The target was a phage GP46 family protein. Its binding site centred on a helix with both polar and nonpolar side chains, flanked by a loop bearing two tryptophans and a strand near the C terminus.

Target sequence: MGTDAAIDTLRGDYTGERIASLANAVYLRLMTPLGSWWGDTALGSRLHELAREKDVPRIRRLAAQYAEQALAPLLTDGRARAVTVTAAQPHDGRCILHVTVTDATGQQQTYTHPVRVA

The starting design was a minibinder of 93 residues: DVIIEFKGGNKNFRYEIESFEKDGKVYMKATLEIDGKEVKVREVDVSEIYELIKSGKASLEELKNIFKKLLKGEIDEETILMFIHLAQQKANQ

Predicted starting complex, target first:
Amino acid sequence: MGTDAAIDTLRGDYTGERIASLANAVYLRLMTPLGSWWGDTALGSRLHELAREKDVPRIRRLAAQYAEQALAPLLTDGRARAVTVTAAQPHDGRCILHVTVTDATGQQQTYTHPVRVA
Amino acid sequence: DVIIEFKGGNKNFRYEIESFEKDGKVYMKATLEIDGKEVKVREVDVSEIYELIKSGKASLEELKNIFKKLLKGEIDEETILMFIHLAQQKANQ
């Protein structure tokens, strides 16, 4: 079994499982309204609150802030070394989050997450 | 259904979880693609879990344990939570 390129054969498992696990964690924490998950009320984000806001420039900062807050537990528990969030407004009632997560091995995944505004 | 698209290491990833009914049973299927090629697919009969969620009688821990048995314990907790989340959404429709 090789330990370098795939690491996926060391435990009889595939690196795809670790990649999918991180993707699921990011998605759940961004899309789940904070306080709404019956199994863990601390899981989620305030991003859903932006649907009640006006589509103005400061929304980019709020969206990035809420996303960073939602993903902070990944840093605390060691699944991520870094989380970077930027936002763009395409002027169509959406705010597009670009989330880059550096995992515990130093590899980066970049997610695009659209958020409704107004 | 959930589609998560992301990039890493100059590769494009697409992770999809979907539910469907076939032959009187409810299935959930998770597919991971890298640059358009399927690299991992799991399909699970979740009919029992679906009925338990509809009944309102199962705890989260019980549902996790059922999924662990169905997937033979080779799946992480976050993926289990995603499956449970989607099953609950379908049960509430």
């Amino acid at each position: 079994m090789g330990t370098d390129a795939a690491i996926d054969t060391l435990r009889g498992d595939y690196t795809g499982e670790r990649i999918a696990s991180l993707a699921n964690a990011v998605y759940l924490r961004l899309m789940t309204p904070l306080g709404s998950w019956w199994g863990d009320t601390a899981l989620g984000s305030r991003l859903h609150e932006l649907a009640r806001e006006k589509d103005v420039p400061r929304i980019r900062r709020l969206a990035a802030q809420y996303a960073e807050q939602a993903l902070a537990p990944l840093l605390t528990d060691g699944r991520a070394r870094a989380v970077t969030v930027t936002a763009a407004q395409p002027h169509d009632g959406r705010c597009i989050l670009h989330v880059t997560v550096t995992d515990a091995t130093g590899q980066q995944q970049t997610y695009t997450h659209p958020v409704r505004v107004a | 259904d959930v589609i998560i698209e992301f990039k890493g290491g100059n590769k494009n990833f697409r992770y999809e979880i979907e539910s469907f009914e076939k032959d009187g049973k409810v299935y959930m299927k998770a597919t991971l693609e890298i640059d358009g090629k399927e690299v991992k697919v799991r399909e699970v009969d979740v009919s029992e879990i679906y009925e338990l969620i509809k009944s309102g009688k199962a705890s989260l821990e019980e549902l996790k344990n059922i999924f662990k048995k169905l997937l033979k314990g080779e799946i992480d907790e976050e993926t289990i939570l995603m499956f449970i989340h989607l099953a609950q959404q379908k049960a509430n429709q």

The binder's first strand lay beside the target strand around Thr110, while its third helix ran across the target helix toward Trp37 and Trp38. All structures, and all verdicts on whether a replacement helped, hurt or preserved binding, were computed rather than measured. Replaced residues always belong to the binder, and the residues they contact to the target.

## Mutant 1: positions 6 and 82

The predicted effect of changing phenylalanine 6 to leucine and methionine 82 to leucine was to weaken binding relative to the starting design. Phe6 had nestled among target Ile19, Ala23, Gln109 and Tyr111, and Met82 against Asn24, Tyr27 and Leu28. The mutant could not be placed reliably on the target. Leucine is also hydrophobic, so shape or reach probably mattered at one or both sites.

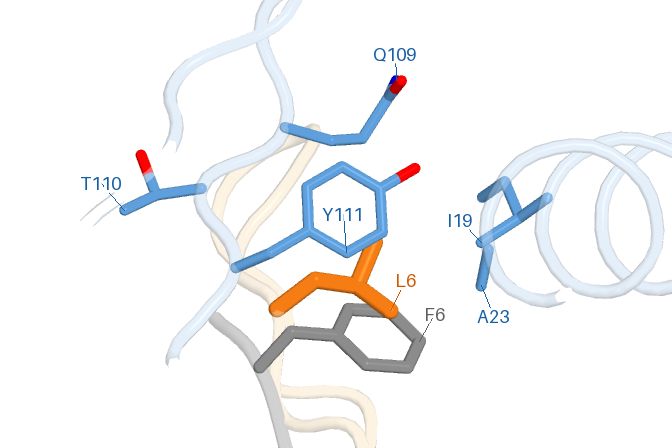
Phenylalanine 6 to leucine, with the old side chain gray, the new one orange, and target Ile19, Ala23, Gln109, Thr110 and Tyr111 blue. Throughout, dashed lines are the polar contacts of just the one model drawn; the text follows the consensus of the predictions, so the two can differ.

## Mutant 2: positions 82 and 88

Methionine 82 to tyrosine and glutamine 88 to tyrosine: predicted binding deteriorated. Both lay on the third helix, where Gln88 had touched and hydrogen-bonded to target Trp38. No dependable complex emerged. A rigid ring may have fitted poorly where flexible methionine had followed the target helix, although either replacement could have been responsible.

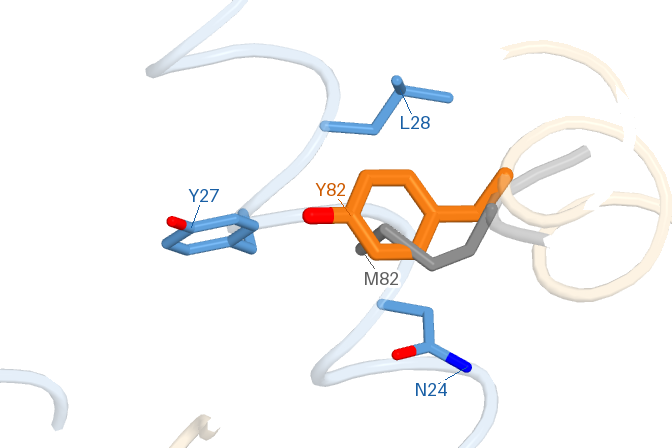
Methionine 82 to tyrosine, beside target Asn24, Tyr27 and Leu28.

## Mutant 3: positions 15 and 82

Modelling suggested that tyrosine 15 to isoleucine, with methionine 82 to glutamine, loosened binding greatly. Tyr15, on the second strand, had covered target Ala20 and Asn24. The new contacts were uncertain, but the pair removed a broad ring and substituted a polar amide at the position facing Tyr27 and Leu28, plausibly burying less nonpolar surface.

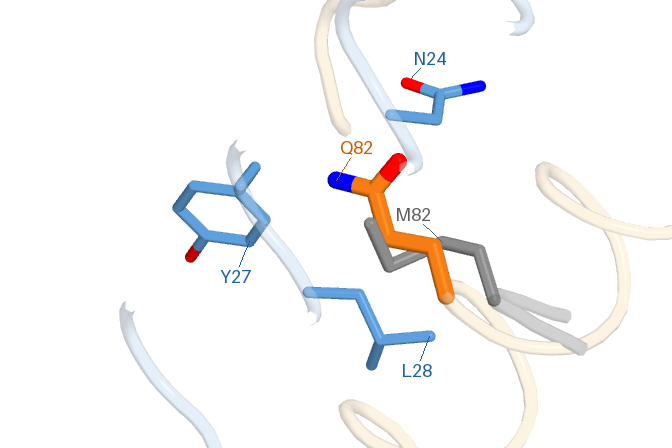
Methionine 82 to glutamine, beside target Asn24, Tyr27 and Leu28.

## Mutant 4: positions 6 and 9

The mutant combining phenylalanine 6 to tyrosine with glycine 9 to asparagine was expected to bind more weakly than the best design so far, still the starting one. Its position on the target was unresolved. The added hydroxyl may have been awkward to bury near target Ile19 and Ala23. Gly9 had only grazed Gln108, but replacing a glycine can also restrict a loop.

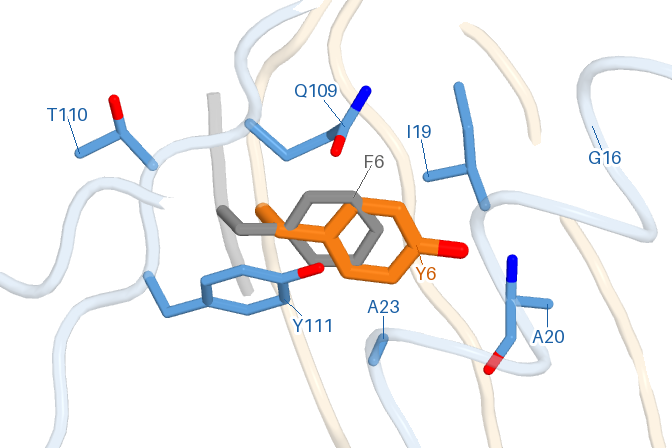
Phenylalanine 6 to tyrosine, among target residues including Ile19, Ala23, Gln109 and Tyr111.

## Mutant 5: positions 60, 78 and 84

Introducing leucine 60 to phenylalanine, glutamate 78 to glutamine and isoleucine 84 to threonine was predicted to leave binding about intact. On the second helix, Phe60 kept target Trp38 and Gly39 and also reached Trp37. On the third, Gln78 stayed against Ala25 and Arg79 but lacked the salt bridge, Thr84 gave up a faint contact with Trp38, and binder Leu81 lost Trp37. Gains and losses may have cancelled, and the salt bridge seemed dispensable in this setting. The replacements were not kept.

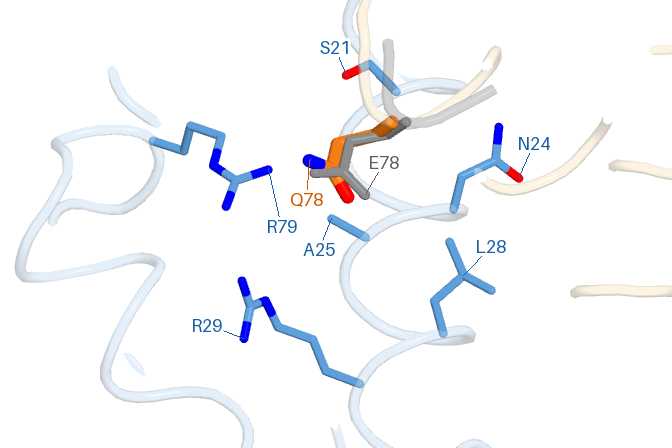
Glutamate 78 to glutamine, near target Ala25, Arg29 and Arg79.

## Mutant 6: positions 76 and 79

Aspartate 76 to threonine, with threonine 79 to asparagine, was computed to be roughly neutral for binding. In the loop before the third helix, Thr76 preserved the hydrogen bond to target Ser21 and removed a negative charge near Glu17. Asn79 retained threonine's bond to Asn24, added one to Glu17 and touched Ser21. These apparently favorable contacts did not explain the lack of gain, and the pair was set aside.

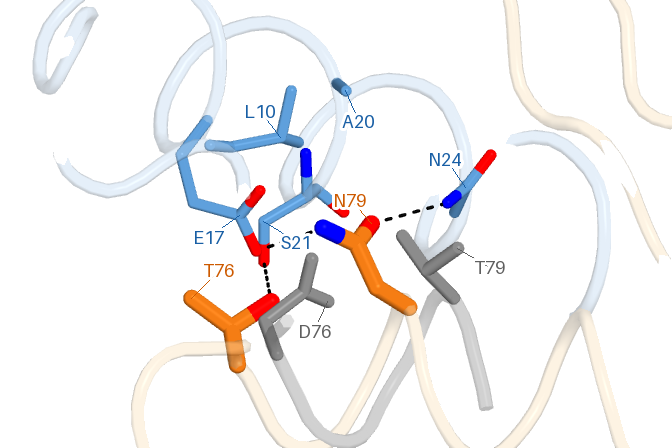
Threonine 79 to asparagine and aspartate 76 to threonine, near target Glu17, Ser21 and Asn24.

## Mutant 7: positions 7, 42 and 63

What lysine 7 to arginine, arginine 42 to proline and leucine 63 to histidine did to predicted binding was weaken it sharply. Lys7 had bonded to target Thr110 through its backbone, Arg42 had brushed Glu17, and Leu63 had rested on Trp38. No trustworthy arrangement was found for the mutant. Arginine can make the same backbone bond as lysine, so the likelier causes were proline distorting the fourth strand or polar histidine replacing a hydrophobic contact.

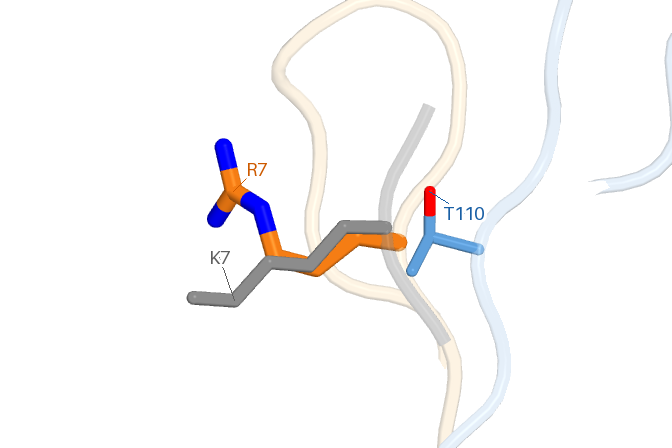
Lysine 7 to arginine, beside target Thr110.

## Mutant 8: positions 6 and 78

Phenylalanine 6 to asparagine and glutamate 78 to leucine: computed binding fell steeply, and the complex was poorly defined. A small amide was presumably a poor substitute for the ring between target Ile19 and Tyr111. Leucine could not form a salt bridge with Arg79 either, although mutant 5 had tolerated that loss.

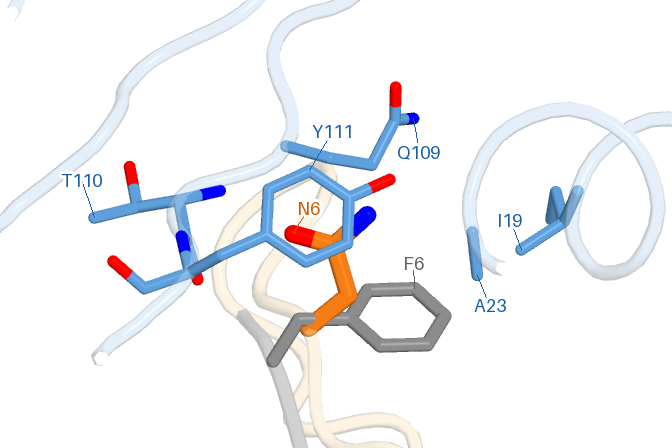
Phenylalanine 6 to asparagine, laid onto the earlier design's pose near target Ile19, Ala23, Gln109 and Tyr111.

## Mutant 9: positions 6 and 34

According to the model, phenylalanine 6 to tyrosine with isoleucine 34 to leucine loosened binding. Ile34, on the third strand, had made no lasting target contact, and the mutant's own contacts could not be assigned. Tyrosine 6 had now accompanied a loss with two different partners, suggesting that the site around target Ile19 and Ala23 disfavored its hydroxyl.

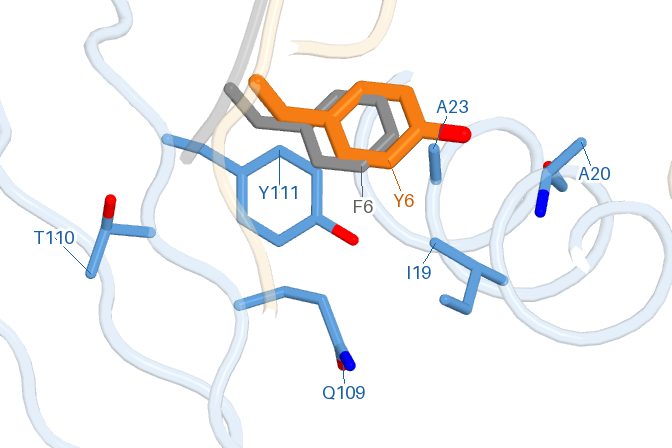
Phenylalanine 6 to tyrosine, near target Ile19, Ala20, Ala23 and Tyr111.

## Mutant 10: positions 4 and 5

With isoleucine 4 to methionine and glutamate 5 to phenylalanine, much weaker binding was expected. On the first strand, Ile4 had fitted against target Ala23, Tyr27 and Tyr111, while Glu5 had skimmed Tyr111 and Thr112. The mutant found no convincing placement. Losing a branched, strand-favoring side chain may have disturbed the fit, but its effect could not be separated from that of the new ring.

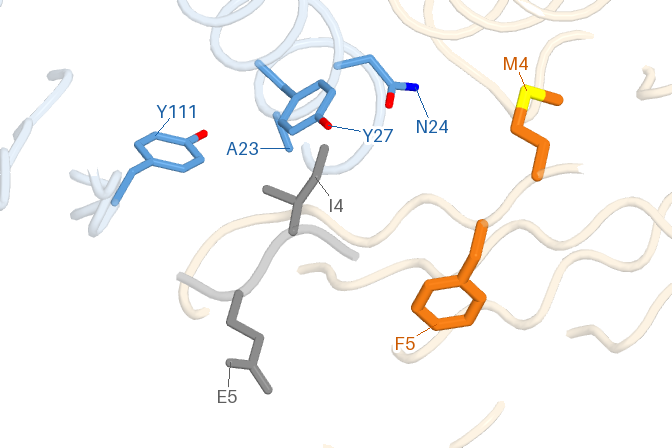
Isoleucine 4 to methionine and glutamate 5 to phenylalanine, laid onto the earlier design's pose near target Ala23, Asn24, Tyr27 and Tyr111.

## Mutant 11: positions 4, 6 and 78

Introducing isoleucine 4 to leucine, phenylalanine 6 to serine and glutamate 78 to lysine was predicted to lower binding greatly. The bound geometry was uncertain, but each replacement had a plausible cost. Leucine altered the shape presented to target Tyr27, serine removed the ring beside Ile19, and lysine put a positive charge where glutamate had paired with Arg79.

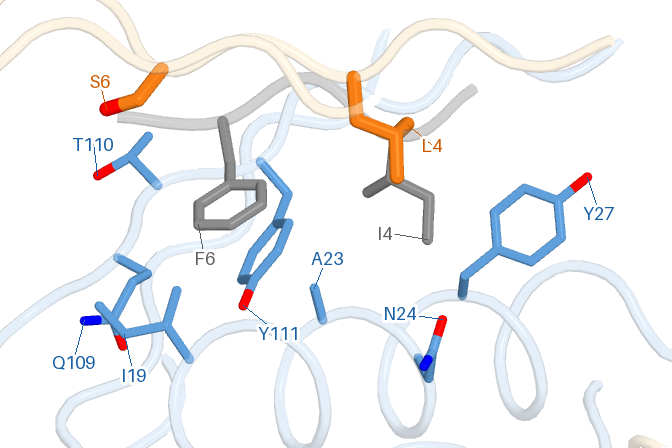
Phenylalanine 6 to serine and isoleucine 4 to leucine, laid onto the earlier design's pose near target Ile19, Ala23, Tyr27 and Tyr111.

## Mutant 12: positions 2 and 85

Valine 2 to tryptophan, with histidine 85 to tyrosine, was about neutral for modelled binding. Trp2, early in the first strand, kept target Tyr27, reached Met31 and hydrogen-bonded to Asn24. Tyr85, on the third helix, added Thr32 to Leu28 and Trp37. Elsewhere, binder Leu60 gained Trp37 and Phe6 lost Gln109. Broader contact brought no clear advantage, so the starting design remained the best so far.

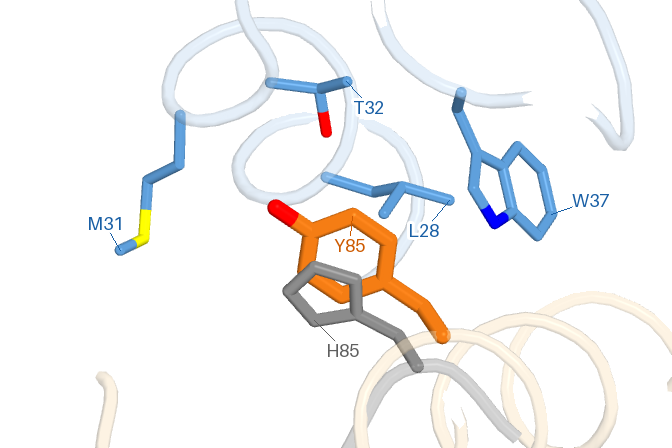
Histidine 85 to tyrosine, near target Leu28, Met31, Thr32 and Trp37.

## Mutant 13: positions 40 and 88

The predicted effect of lysine 40 to leucine and glutamine 88 to tryptophan was to strengthen binding greatly. On the fourth strand, Leu40 still lay against target Glu17, without lysine's salt bridge. Trp88 lost glutamine's hydrogen bond to Trp38 but set a large ring against it. Binder Leu60 also gained contact with Trp37, and His85 a hydrogen bond to it. Nonpolar burial may have outweighed polar bonds for which water competes, though neither replacement was tested alone. Both were carried forward.

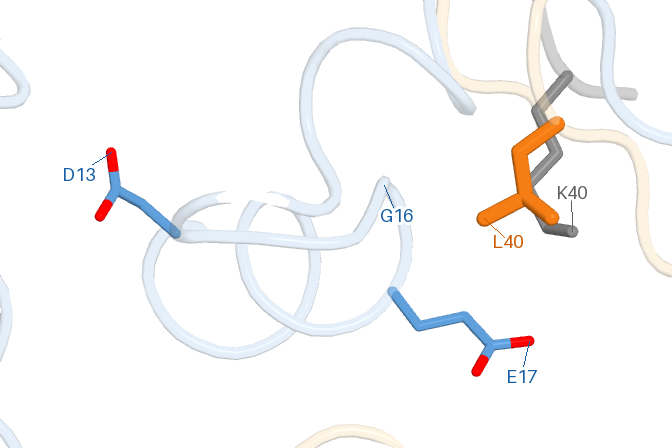
Lysine 40 to leucine, near target Asp13, Gly16 and Glu17.

## Mutant 14: positions 81 and 82

Leucine 81 to valine and methionine 82 to valine: predicted binding deteriorated severely against the new best design. Position 81 exchanged target Trp37 for Leu28, while position 82 kept Asn24 but exchanged Tyr27 for Leu28. The contact from binder Leu60 and the hydrogen bond from His85 to Trp37 also disappeared. Valine was probably too short to reach the aromatic residues, and its branching generally suits helices poorly.

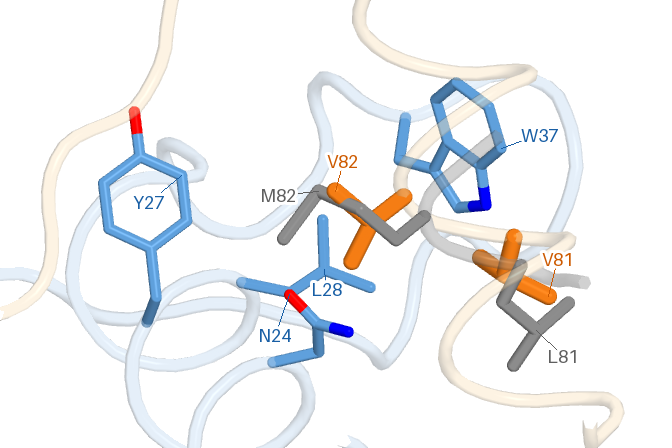
Methionine 82 to valine and leucine 81 to valine, near target Asn24, Tyr27, Leu28 and Trp37.

## Mutant 15: positions 43 and 79

The modelled complex suggested that glutamate 43 to leucine, with threonine 79 to asparagine, tightened binding. Glu43 had lacked a stable partner, whereas Leu43 lightly met the target strand from Asp4 to Ile7. Asn79 kept the hydrogen bond to Asn24, added bonds to Glu17 and the Ser21 backbone, and settled against Ala20 and Ser21. Because Asn79 had also appeared in the neutral mutant 6, the gain may have depended on Leu43 or on the changed surroundings. Both replacements were retained.

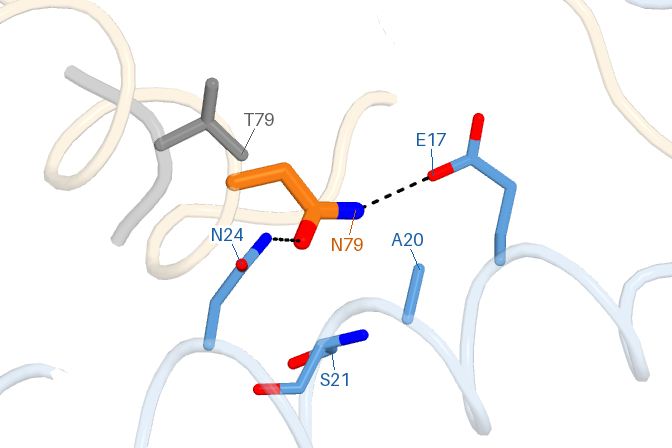
Threonine 79 to asparagine, near target Glu17, Ala20, Ser21 and Asn24.

## Mutant 16: positions 8, 42 and 78

The mutant carrying glycine 8 to leucine, arginine 42 to valine and glutamate 78 to aspartate was expected to bind far more weakly than the best design so far. Leu8 reached target Ile19 and Gln109, where glycine had only grazed Gln108. Val42, however, lost arginine's hydrogen bond to Thr9 and salt bridge to Glu17. The shorter Asp78 kept salt bridges to Arg29 and Arg79 but withdrew from Ser21 and Asn24. Binder Asn79 also lost its bond to Glu17, and Leu32 its contact with Ile19. Damage to the polar network may have outweighed the new packing.

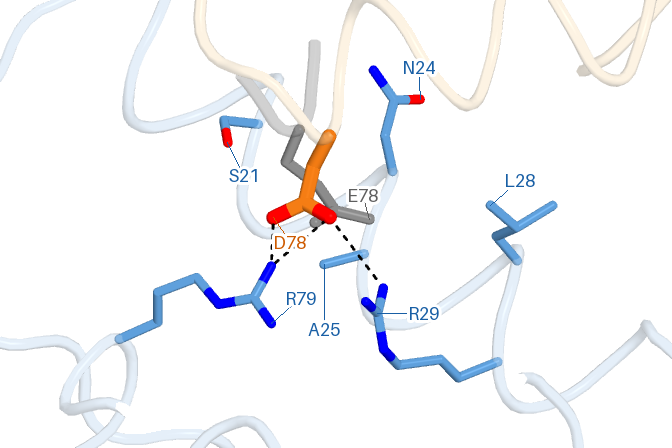
Glutamate 78 to aspartate, near target Ser21, Asn24, Ala25, Arg29 and Arg79.

## Mutant 17: positions 39 and 84

Introducing valine 39 to threonine and isoleucine 84 to valine was predicted to lower binding. Position 39, on the fourth strand, shifted its glancing contact from target Leu10 to Arg11 and Gly12, and Val84 met Trp37 where isoleucine had lacked a steady partner. Binder Glu38 gained a salt bridge and Val41 a backbone bond to Arg11, and Arg42 reached Leu10, while Leu60 lost Trp37. These contacts did not readily explain the decline, and the pair was dropped.

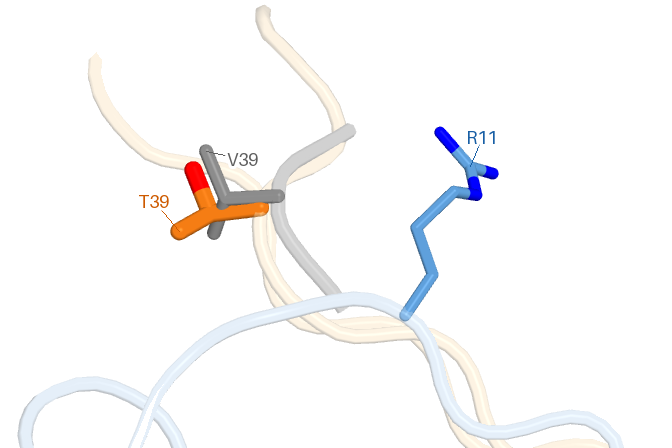
Valine 39 to threonine, beside target Arg11.

## Mutant 18: positions 40, 41 and 85

Leucine 40 to phenylalanine, valine 41 to glutamate and histidine 85 to tyrosine were together a predicted gain for binding. Phe40 lay against target Asp8 and Gly16 instead of Glu17. Val41 had merely brushed Asp8 to Leu10, whereas Glu41 formed a backbone hydrogen bond with Ile7. Binder Val39 and Leu43 paired likewise with Thr9 and Ala5, and Arg42 gained a salt bridge to Asp4. Tyr85 kept Leu28 and Trp37 and hydrogen-bonded to Thr32.

Binder Tyr15 lost a bond to Asn24, and Leu32 and Leu60 lost Gly16 and Trp37, respectively. The new strand pairing plausibly drove the gain, since Tyr85 had also appeared in the neutral mutant 12, but no replacement was isolated. All three were kept.

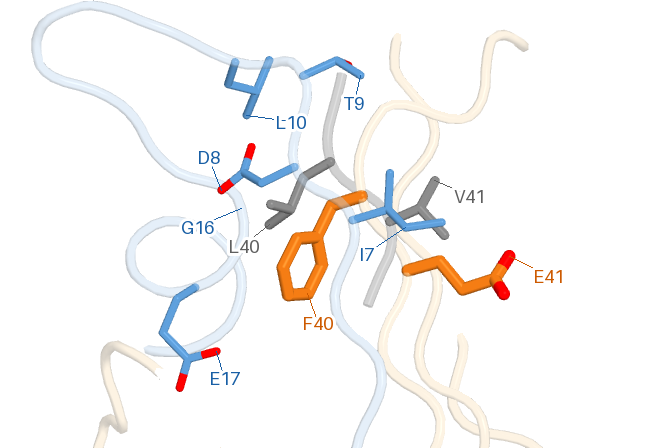
Leucine 40 to phenylalanine and valine 41 to glutamate, near target Ile7, Asp8, Thr9, Leu10, Gly16 and Glu17.

## What the predictions favored

Mutant 18 was the best design overall, with far stronger predicted binding than the start. It differed by Phe40, Glu41, Leu43, Asn79, Tyr85 and Trp88.

Final sequence: DVIIEFKGGNKNFRYEIESFEKDGKVYMKATLEIDGKEVFERLVDVSEIYELIKSGKASLEELKNIFKKLLKGEIDEENILMFIYLAWQKANQ

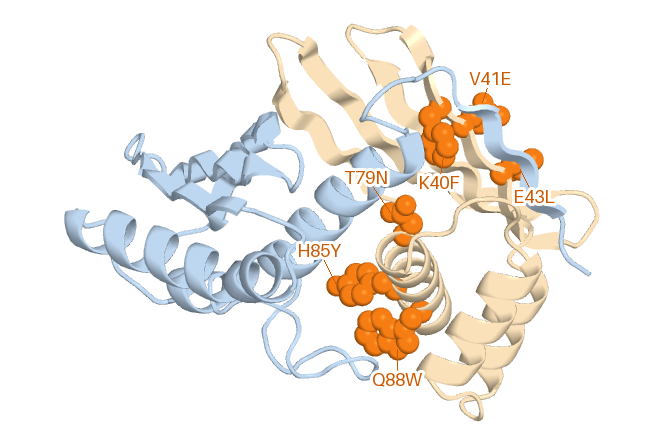
The final complex, with the target pale blue, the binder pale orange and side chains that differ from the start as orange spheres.

The predictions favored a binder that paired with two target strands and covered the helix and tryptophan loop. Binder Lys7 bonded through its backbone to target Thr110, and positions 39, 41, 43 and 45 did so along the target's N-terminal strand. Against the helix, the preferred side chains were branched Ile4, aromatic Phe6 without a hydroxyl, and long, flexible Met82. Around target Trp37 and Trp38, they were leucines at 60, 63 and 81 and aromatic rings at 85 and 88.

The best design also placed a nonpolar ring at 40, arginine at 42 for target Asp4 and Glu17, glutamate at 78 for Arg29 and Arg79, and an amide at 79 for Glu17, Ser21 and Asn24. Although every replacement was tested in combination, the predictions argued against smaller or more polar residues at 6, substitutes for Ile4 or Met82, valines at 81 and 82, a positive charge at 78 and removal of Arg42. Extra contacts alone did not ensure better predicted binding, and every gain left the original hydrophobic anchors in place.